# Shaping a minibinder for a uracil-DNA glycosylase-like protein

A lone tryptophan sits among the arginines, lysines and glycine-rich loop of a site on the target, a bacterial uracil-DNA glycosylase-like domain-containing protein. Facing it is a helical minibinder of 88 residues. All structures and outcomes here are computed predictions, untested by experiment.

Target sequence: MTQLIDLLEDVRACRLCESHLPLGPRPVVQAGQGARLLIVGQAPGTRVHETGIPWNDPSGDRLRDWLQVGRETFYDESQIAIIPMGLCYPGRGKGGDLPPRPECAPQWHGPLLAELPNLRLTLLVGRYAQRFYLAKPGKTLTDTVRHFARALDQGFFPLPHPSPRNRLWLQQRPWFEEEVVPELRKQVASALQKAADG

Starting binder: SELEEAKEKFIDLLNKFLDNQEKYEEELKKAYNKFMDYLGDNPKVKKDMKELKDLMKKILSGKFEVYELEILADEVVETAERIKDKFQ

The predicted pose of the binder on its target:
Amino acid sequence: MTQLIDLLEDVRACRLCESHLPLGPRPVVQAGQGARLLIVGQAPGTRVHETGIPWNDPSGDRLRDWLQVGRETFYDESQIAIIPMGLCYPGRGKGGDLPPRPECAPQWHGPLLAELPNLRLTLLVGRYAQRFYLAKPGKTLTDTVRHFARALDQGFFPLPHPSPRNRLWLQQRPWFEEEVVPELRKQVASALQKAADG
Amino acid sequence: SELEEAKEKFIDLLNKFLDNQEKYEEELKKAYNKFMDYLGDNPKVKKDMKELKDLMKKILSGKFEVYELEILADEVVETAERIKDKFQ
């Protein structure tokens, strides 16, 4: 408990990427020792940077719908940890937000996970999280998500990014909502289920 | 095979480019060109080679959101695999 609190203080004070960050460092992270579900996304967008609230945007609305988890549970650090591949808004490229800073996850994910002994399931949202955590990801995002059972044996569940603007990928792959999302909901519910009244 | 090796090198550098575009852009271009040069003007894959060229133009332009890059990368990999299968 105290060790995680001290670690989060260090994480939130991180300035490792400062020279690359147009809006300055502002790490966005949620973790409590009791967390049973970990969500690893890509990086904060501008709205998340402005509010400091993870997934406080339309992508988060879709993610919570996929998981069948309301905001109260989603933001309860005793149940759900949220640790993106890049903790800070990475800046904007020529047509959209840049990838997560490559320095960030190697610096912080190991130490943070060491302080989360109760995790039962880790969601890997997008290619960057999947490449970092999976020993043998599929050749494509589609292959990795389609064959999620391979990752699940290791405690991981791969997902595409839930952005509303990612609708073409979803439209072309109806099996995701028909087959993958129901299993995701079962796994998330199972991971969050605790012995009632302990 | 040499074709398989060129394809795998190209895909490996595509993934590194996704992580650090400035650092790997030139190496990616070299690997892409080597793969395309190996294919030559083979009529069996001419249409797919054009598709790959168009995809690579988009990727190298930098004009996309991060989640769009994932989609483009999937399409590049699928197209490269299709080319390899048709070439043989």
């Amino acid at each position: 408990m105290t060790q995680l609190i001290d670690l989060l203080e260090d994480v939130r004070a991180c300035r490792l990427c400062e020279s690359h960050l147009p809006l300055g460092p502002r790490p966005v992270v949620q973790a409590g020792q009791g967390a049973r579900l970990l969500i690893v996304g890509q990086a904060p967008g501008t709205r998340v940077h402005e509010t400091g609230i993870p997934w406080n945007d339309p992508s988060g609305d879709r993610l919570r719908d996929w998981l069948q988890v309301g905001r109260e549970t989603f933001y309860d650090e005793s149940q759900i940890a949220i640790i993106p591949m890049g903790l800070c808004y990475p800046g904007r490229g020529k047509g959209g937000d840049l990838p997560p800073r490559p320095e960030c996850a190697p610096q912080w994910h190991g130490p943070l996970l060491a302080e989360l002994p109760n995790l039962r399931l880790t969601l890997l949202v997008g290619r960057y999280a999947q490449r970092f955590y999976l020993a043998k990801p599929g050749k494509t995002l589609t292959d990795t998500v389609r064959h999620f059972a391979r990752a699940l044996d290791q405690g991981f569940f791969p997902l595409p990014h839930p952005s509303p603007r990612n609708r073409l990928w979803l439209q072309q792959r109806p099996w995701f909502e028909e087959e993958v999302v129901p299993e995701l909901r079962k796994q998330v519910a199972s991971a969050l289920q605790k012995a009632a009244d302990g | 095979s040499e074709l398989e090796e060129a394809k795998e090198k190209f895909i490996d550098l595509l993934n590194k480019f996704l992580d650090n575009q400035e650092k790997y852009e030139e190496e990616l271009k070299k690997a892409y060109n080597k793969f395309m040069d190996y294919l030559g003007d083979n009529p069996k894959v001419k249409k797919d080679m054009k598709e790959l060229k168009d995809l690579m133009k988009k990727i190298l332009s930098g004009k996309f959101e991060v989640y769009e890059l994932e989609i483009l990368a999937d399409e590049v990999v699928e197209t490269a695999e299709r080319i390899k299968d048709k070439f043989q």

Each candidate makes one substitution in the running best, which is initially the starting binder.

## 1. K63Q

Q: What happens when the binder's loop residue Lys63 becomes a neutral glutamine?

A: Predicted binding is about the same, so lysine stays. It only grazes the target's Lys94 and Gly95, and glutamine rests against Lys94 without evident benefit.

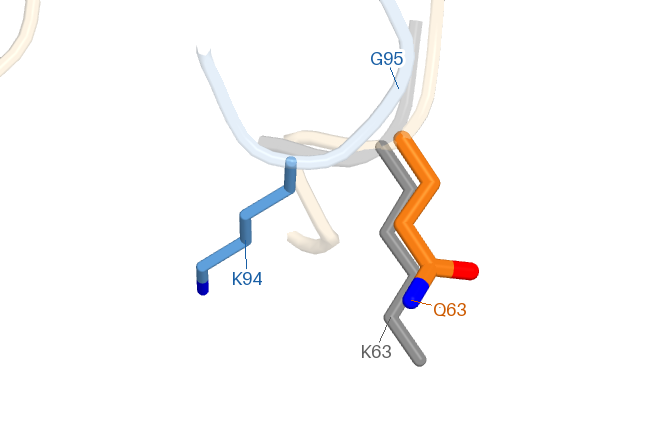
K63Q, with the old side chain in gray, the new in orange, and target Lys94 and Gly95 in blue. The close-ups each come from a single predicted structure, whose polar contacts are dashed; the text counts only contacts that most of the models share.

## 2. K63D

Q: What if the same position takes a negative charge?

A: The modelled interaction gets weaker. Aspartate touches target Lys94, but elsewhere binder Glu65 loses its hydrogen bond to the backbone of target Asp97, and binder Asp74 its salt bridge to target Arg127. The cost may therefore be indirect.

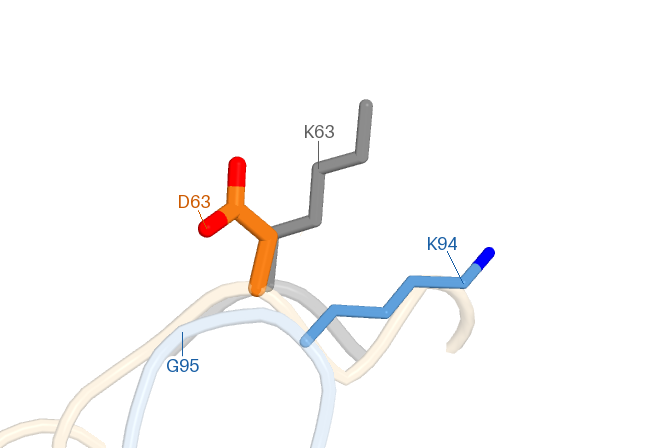
K63D beside target Lys94 and Gly95.

## 3. V77D

Q: How does aspartate fare in place of Val77, on the binder's fourth helix?

A: It is predicted to weaken binding. Either residue lies against target Thr140, but binder Asp74 and Glu81 lose their salt bridges to target Arg127 and Lys139, respectively. Another carboxylate between these acidic neighbours may unsettle them.

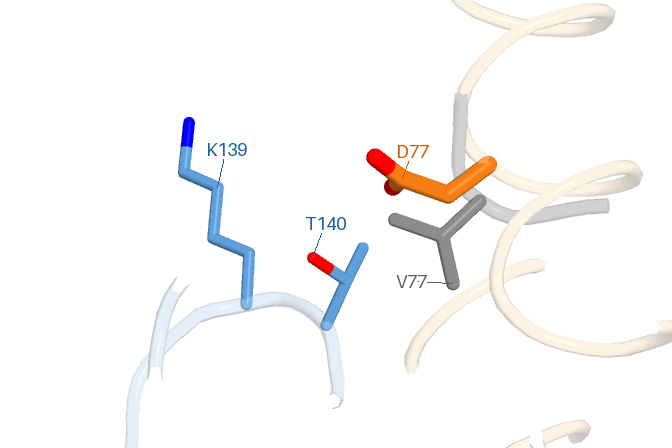
V77D near target Lys139 and Thr140.

## 4. V66P

Q: Val66 sits at the start of the binder's fourth helix. What does proline do there?

A: The modelled interaction gets stronger, and this candidate becomes the running best. Valine touches target Leu98, Pro99 and Tyr128, whereas proline meets Asp97 and Tyr128. Binder Asp19 replaces Asp74 as the salt-bridge partner of target Arg127, and binder Glu68 pairs with target Arg165. Proline often suits a helix's first turn, and its rigidity may help position its neighbours.

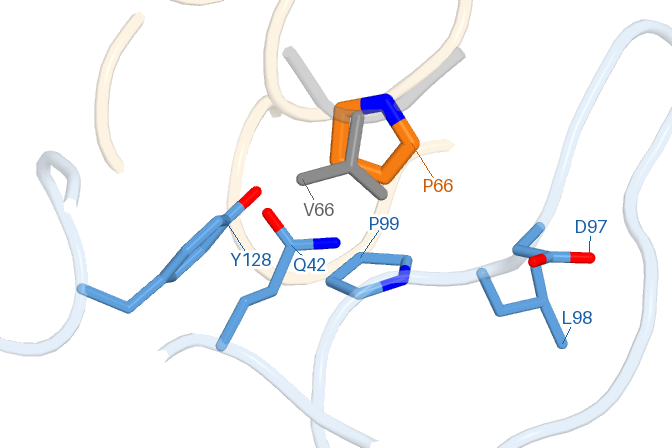
V66P among target Gln42, Asp97, Leu98, Pro99 and Tyr128.

## 5. P66R

Q: What follows from exchanging that proline for a long, positive arginine?

A: The candidate is predicted to bind more weakly. Arginine trades contact with target Asp97 and Tyr128 for packing against Leu98 and Pro99, plus hydrogen bonds to the Gly95 and Asp97 backbones. However, binder Leu18 and Gly62 lose backbone hydrogen bonds to the target, which may outweigh the gains.

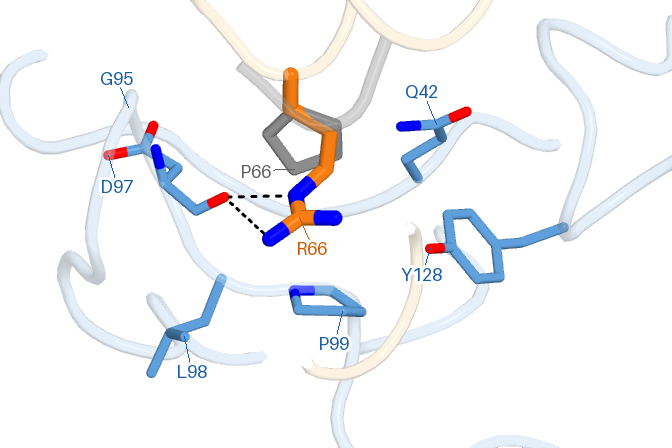
P66R with target Gly95, Asp97, Leu98, Pro99 and Tyr128.

## 6. Y67F

Q: What is the effect of removing the hydroxyl from Tyr67, on the binder's fourth helix?

A: The modelled interaction is essentially unchanged, and tyrosine is kept. Phenylalanine still lies against target His161 and Ser163, but gives up the Ser163 hydrogen bond and the Arg165 contact. Both appear dispensable.

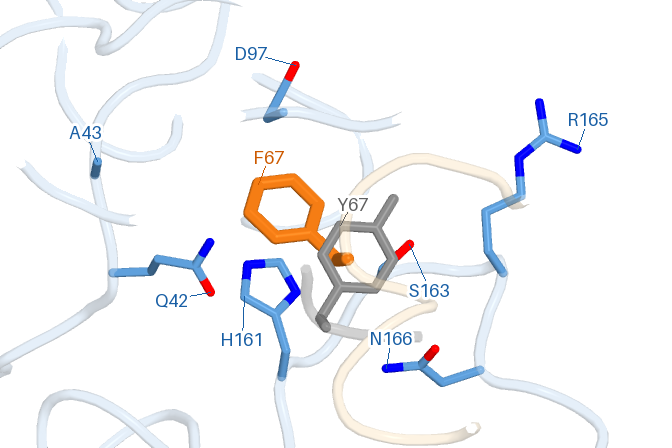
Y67F facing target His161, Ser163 and Arg165.

## 7. Y67L

Q: And if binder Tyr67 becomes leucine, hydrophobic but without a ring?

A: This substitution is predicted to weaken binding. Of tyrosine's target partners, leucine retains only His161. Since phenylalanine is tolerated, the likely requirement is a broad aromatic surface that also reaches Ser163.

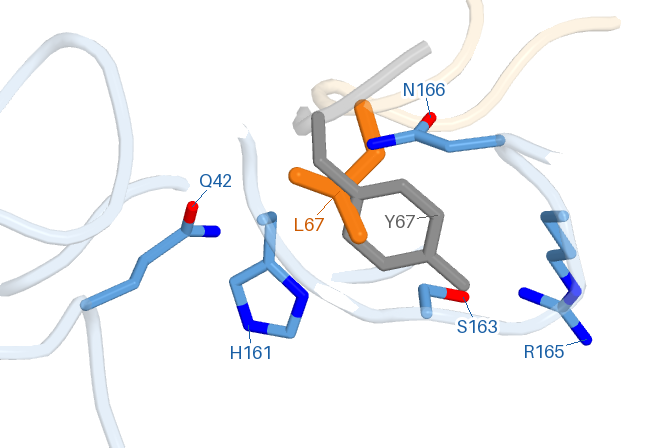
Y67L with target His161, Ser163 and Arg165.

## 8. D19L

Q: How does leucine compare with Asp19 on the binder's first helix?

A: With leucine, the modelled interaction gets weaker. It settles against target Tyr128 and Arg131 but cannot keep aspartate's salt bridge to Arg127, an arginine that binder Leu18 also stops touching. Charge pairing seems worth more here than added hydrophobic contact.

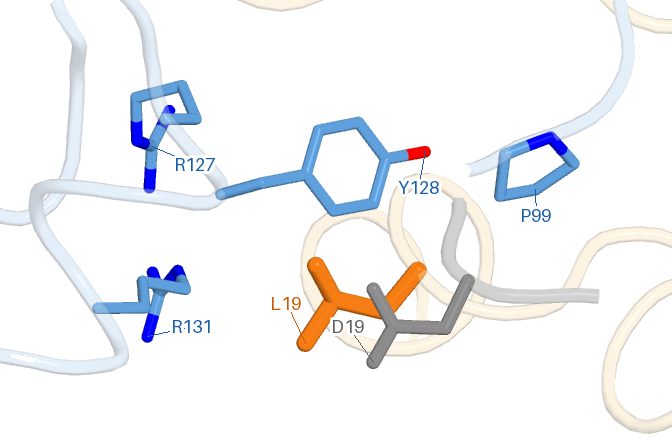
D19L near target Arg127, Tyr128 and Arg131.

## 9. E65D

Q: Binder Glu65 lies in the loop before the fourth helix. What does shortening it by one carbon do?

A: Binding is predicted to weaken. Glutamate forms salt bridges with target Arg92 and Arg165 and a hydrogen bond to the Asp97 backbone, while aspartate keeps only the contact with Gly96. The charge is identical, so reach probably makes the difference.

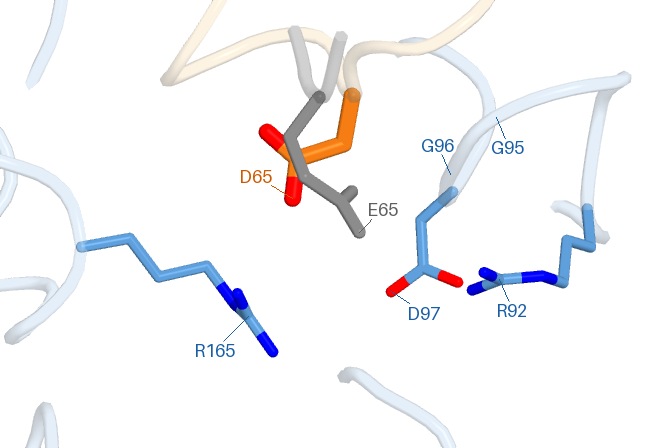
E65D among target Arg92, Gly96, Asp97 and Arg165.

## 10. N15D

Q: What happens when Asn15, on the binder's first helix, becomes the similarly shaped aspartate?

A: The candidate is predicted to bind more tightly and becomes the running best. Asparagine hydrogen-bonds to target Arg127 and leans on Arg131. Aspartate forms salt bridges with both, along with a backbone hydrogen bond to Arg127. It apparently complements this positive patch without adding bulk.

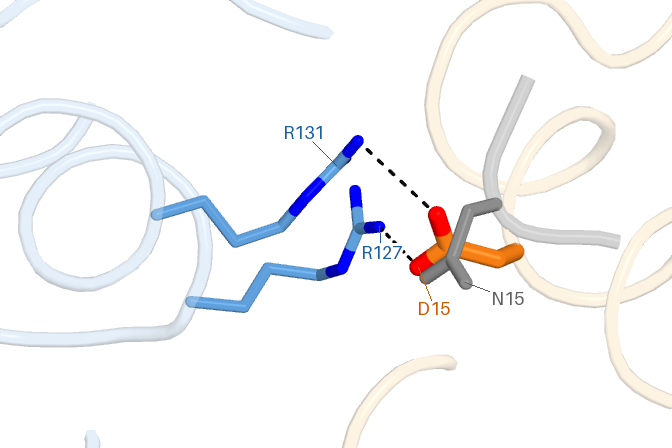
N15D beside target Arg127 and Arg131.

## 11. E78Y

Q: What comes of replacing Glu78, on the binder's fourth helix, with tyrosine?

A: The modelled interaction gets weaker. Tyrosine hydrogen-bonds to target Thr140 and Asp143 and rests on Thr140 and Thr142, but glutamate's salt bridge to Arg173 disappears. Binder Glu65, Pro66 and Glu68 also lose packing, so the cost may extend beyond the missing charge.

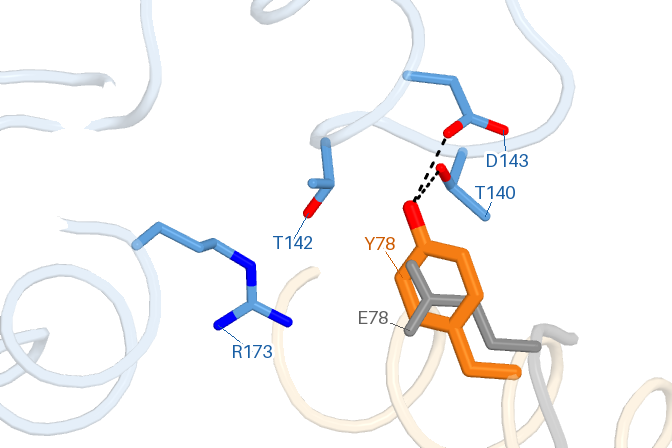
E78Y with target Thr140, Thr142, Asp143 and Arg173.

## 12. L18H

Q: How does a polar histidine fare in place of Leu18 on the binder's first helix?

A: Weaker binding is predicted. Both residues touch target Arg127 and make a backbone hydrogen bond to Tyr128. Binder Asp19 loses a salt bridge to target Arg131, but other polar links appear, so the contacts do not clearly explain the result.

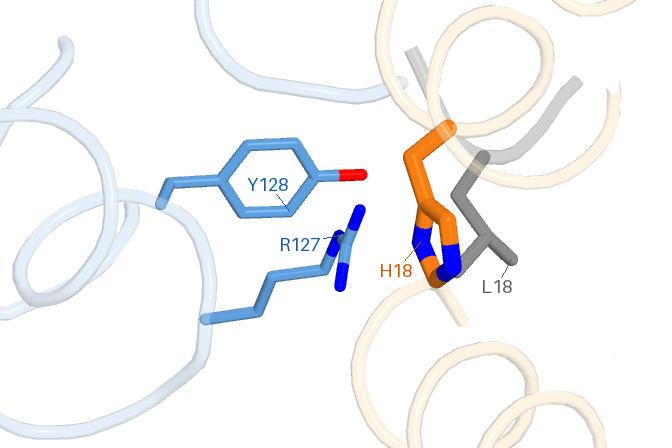
L18H next to target Arg127 and Tyr128.

## 13. I71L

Q: What does swapping Ile71, on the binder's fourth helix, for its isomer leucine do?

A: It is predicted to strengthen binding and joins the running best. Leucine keeps isoleucine's contact with target Trp169 and also reaches Asn166, while binder Glu70 gains contact with target Gly126. Branching farther from the backbone may fit better beside the tryptophan.

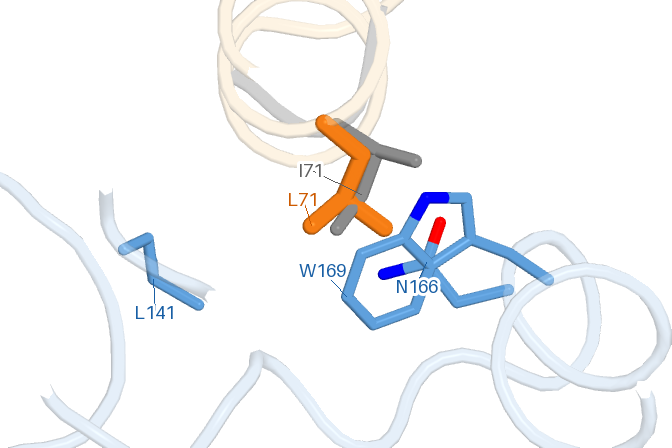
I71L near target Leu141, Asn166 and Trp169.

## 14. K63D

Q: With Asp15, Pro66 and Leu71 now in the binder, what does aspartate do at loop position 63?

A: The modelled interaction gets much weaker. Lysine only brushes target Gly95, and aspartate finds no lasting partner. Despite some new contacts nearby, binder Gly62 loses its backbone hydrogen bond to target Gly95, and binder Glu65 its salt bridge to target Arg92. As in candidate 2, aspartate seems to disturb the surrounding loop.

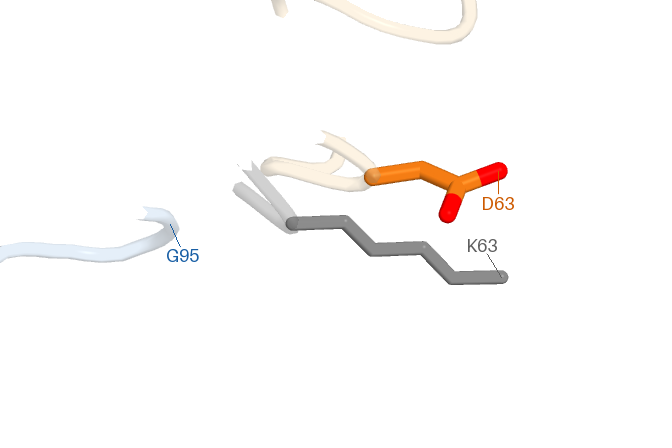
K63D beside target Gly95.

## 15. P66M

Q: How does a flexible, hydrophobic methionine compare with binder Pro66?

A: This candidate is predicted to bind more weakly. Proline now touches target Gln42, Asp97 and Tyr128, while methionine meets Pro99 and Tyr128. Binder Glu70 also loses contact with target Gly126. Valine, arginine and methionine all trail proline, suggesting that its compact, constrained ring is what counts.

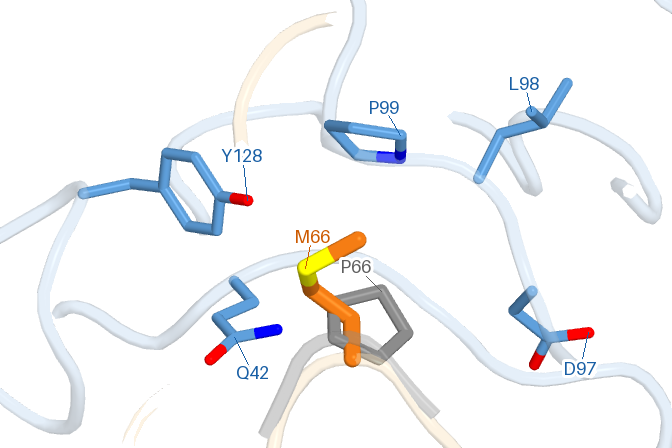
P66M among target Gln42, Asp97, Pro99 and Tyr128.

## The final design

The best design overall is candidate 13, carrying N15D+V66P+I71L. It is predicted to bind far more tightly than the starting binder, and its interface is modelled with confidence.

Final binder: SELEEAKEKFIDLLDKFLDNQEKYEEELKKAYNKFMDYLGDNPKVKKDMKELKDLMKKILSGKFEPYELELLADEVVETAERIKDKFQ

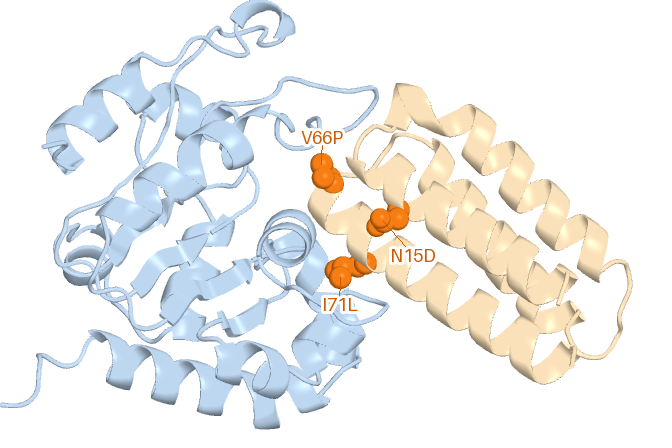
The final complex, with the target in pale blue, the binder in pale orange and the N15D+V66P+I71L side chains as orange spheres.

## What this target wants

The predictions favor well-placed acidic side chains facing the target's arginines. Binder Asp15 and Asp19 suit the target's Arg127 and Arg131 patch, while binder position 65 appears to need glutamate's length to reach target Arg92.

For shape, they favor proline at binder position 66, an aromatic ring at 67 against target His161 and Ser163, leucine at 71 against target Asn166 and Trp169, and leucine over histidine at 18. Binder Glu70 and Asp74 hydrogen-bond to the target's backbone, though no candidate tests them.

The changes to avoid, as modelled, are trading the salt bridges at binder positions 19 and 78 for uncharged bulk, shortening Glu65, removing the ring at 66 or 67, and placing aspartate at 63 or 77. Even on this positive surface, added negative charge is favored only where it pairs directly with the target's basic side chains.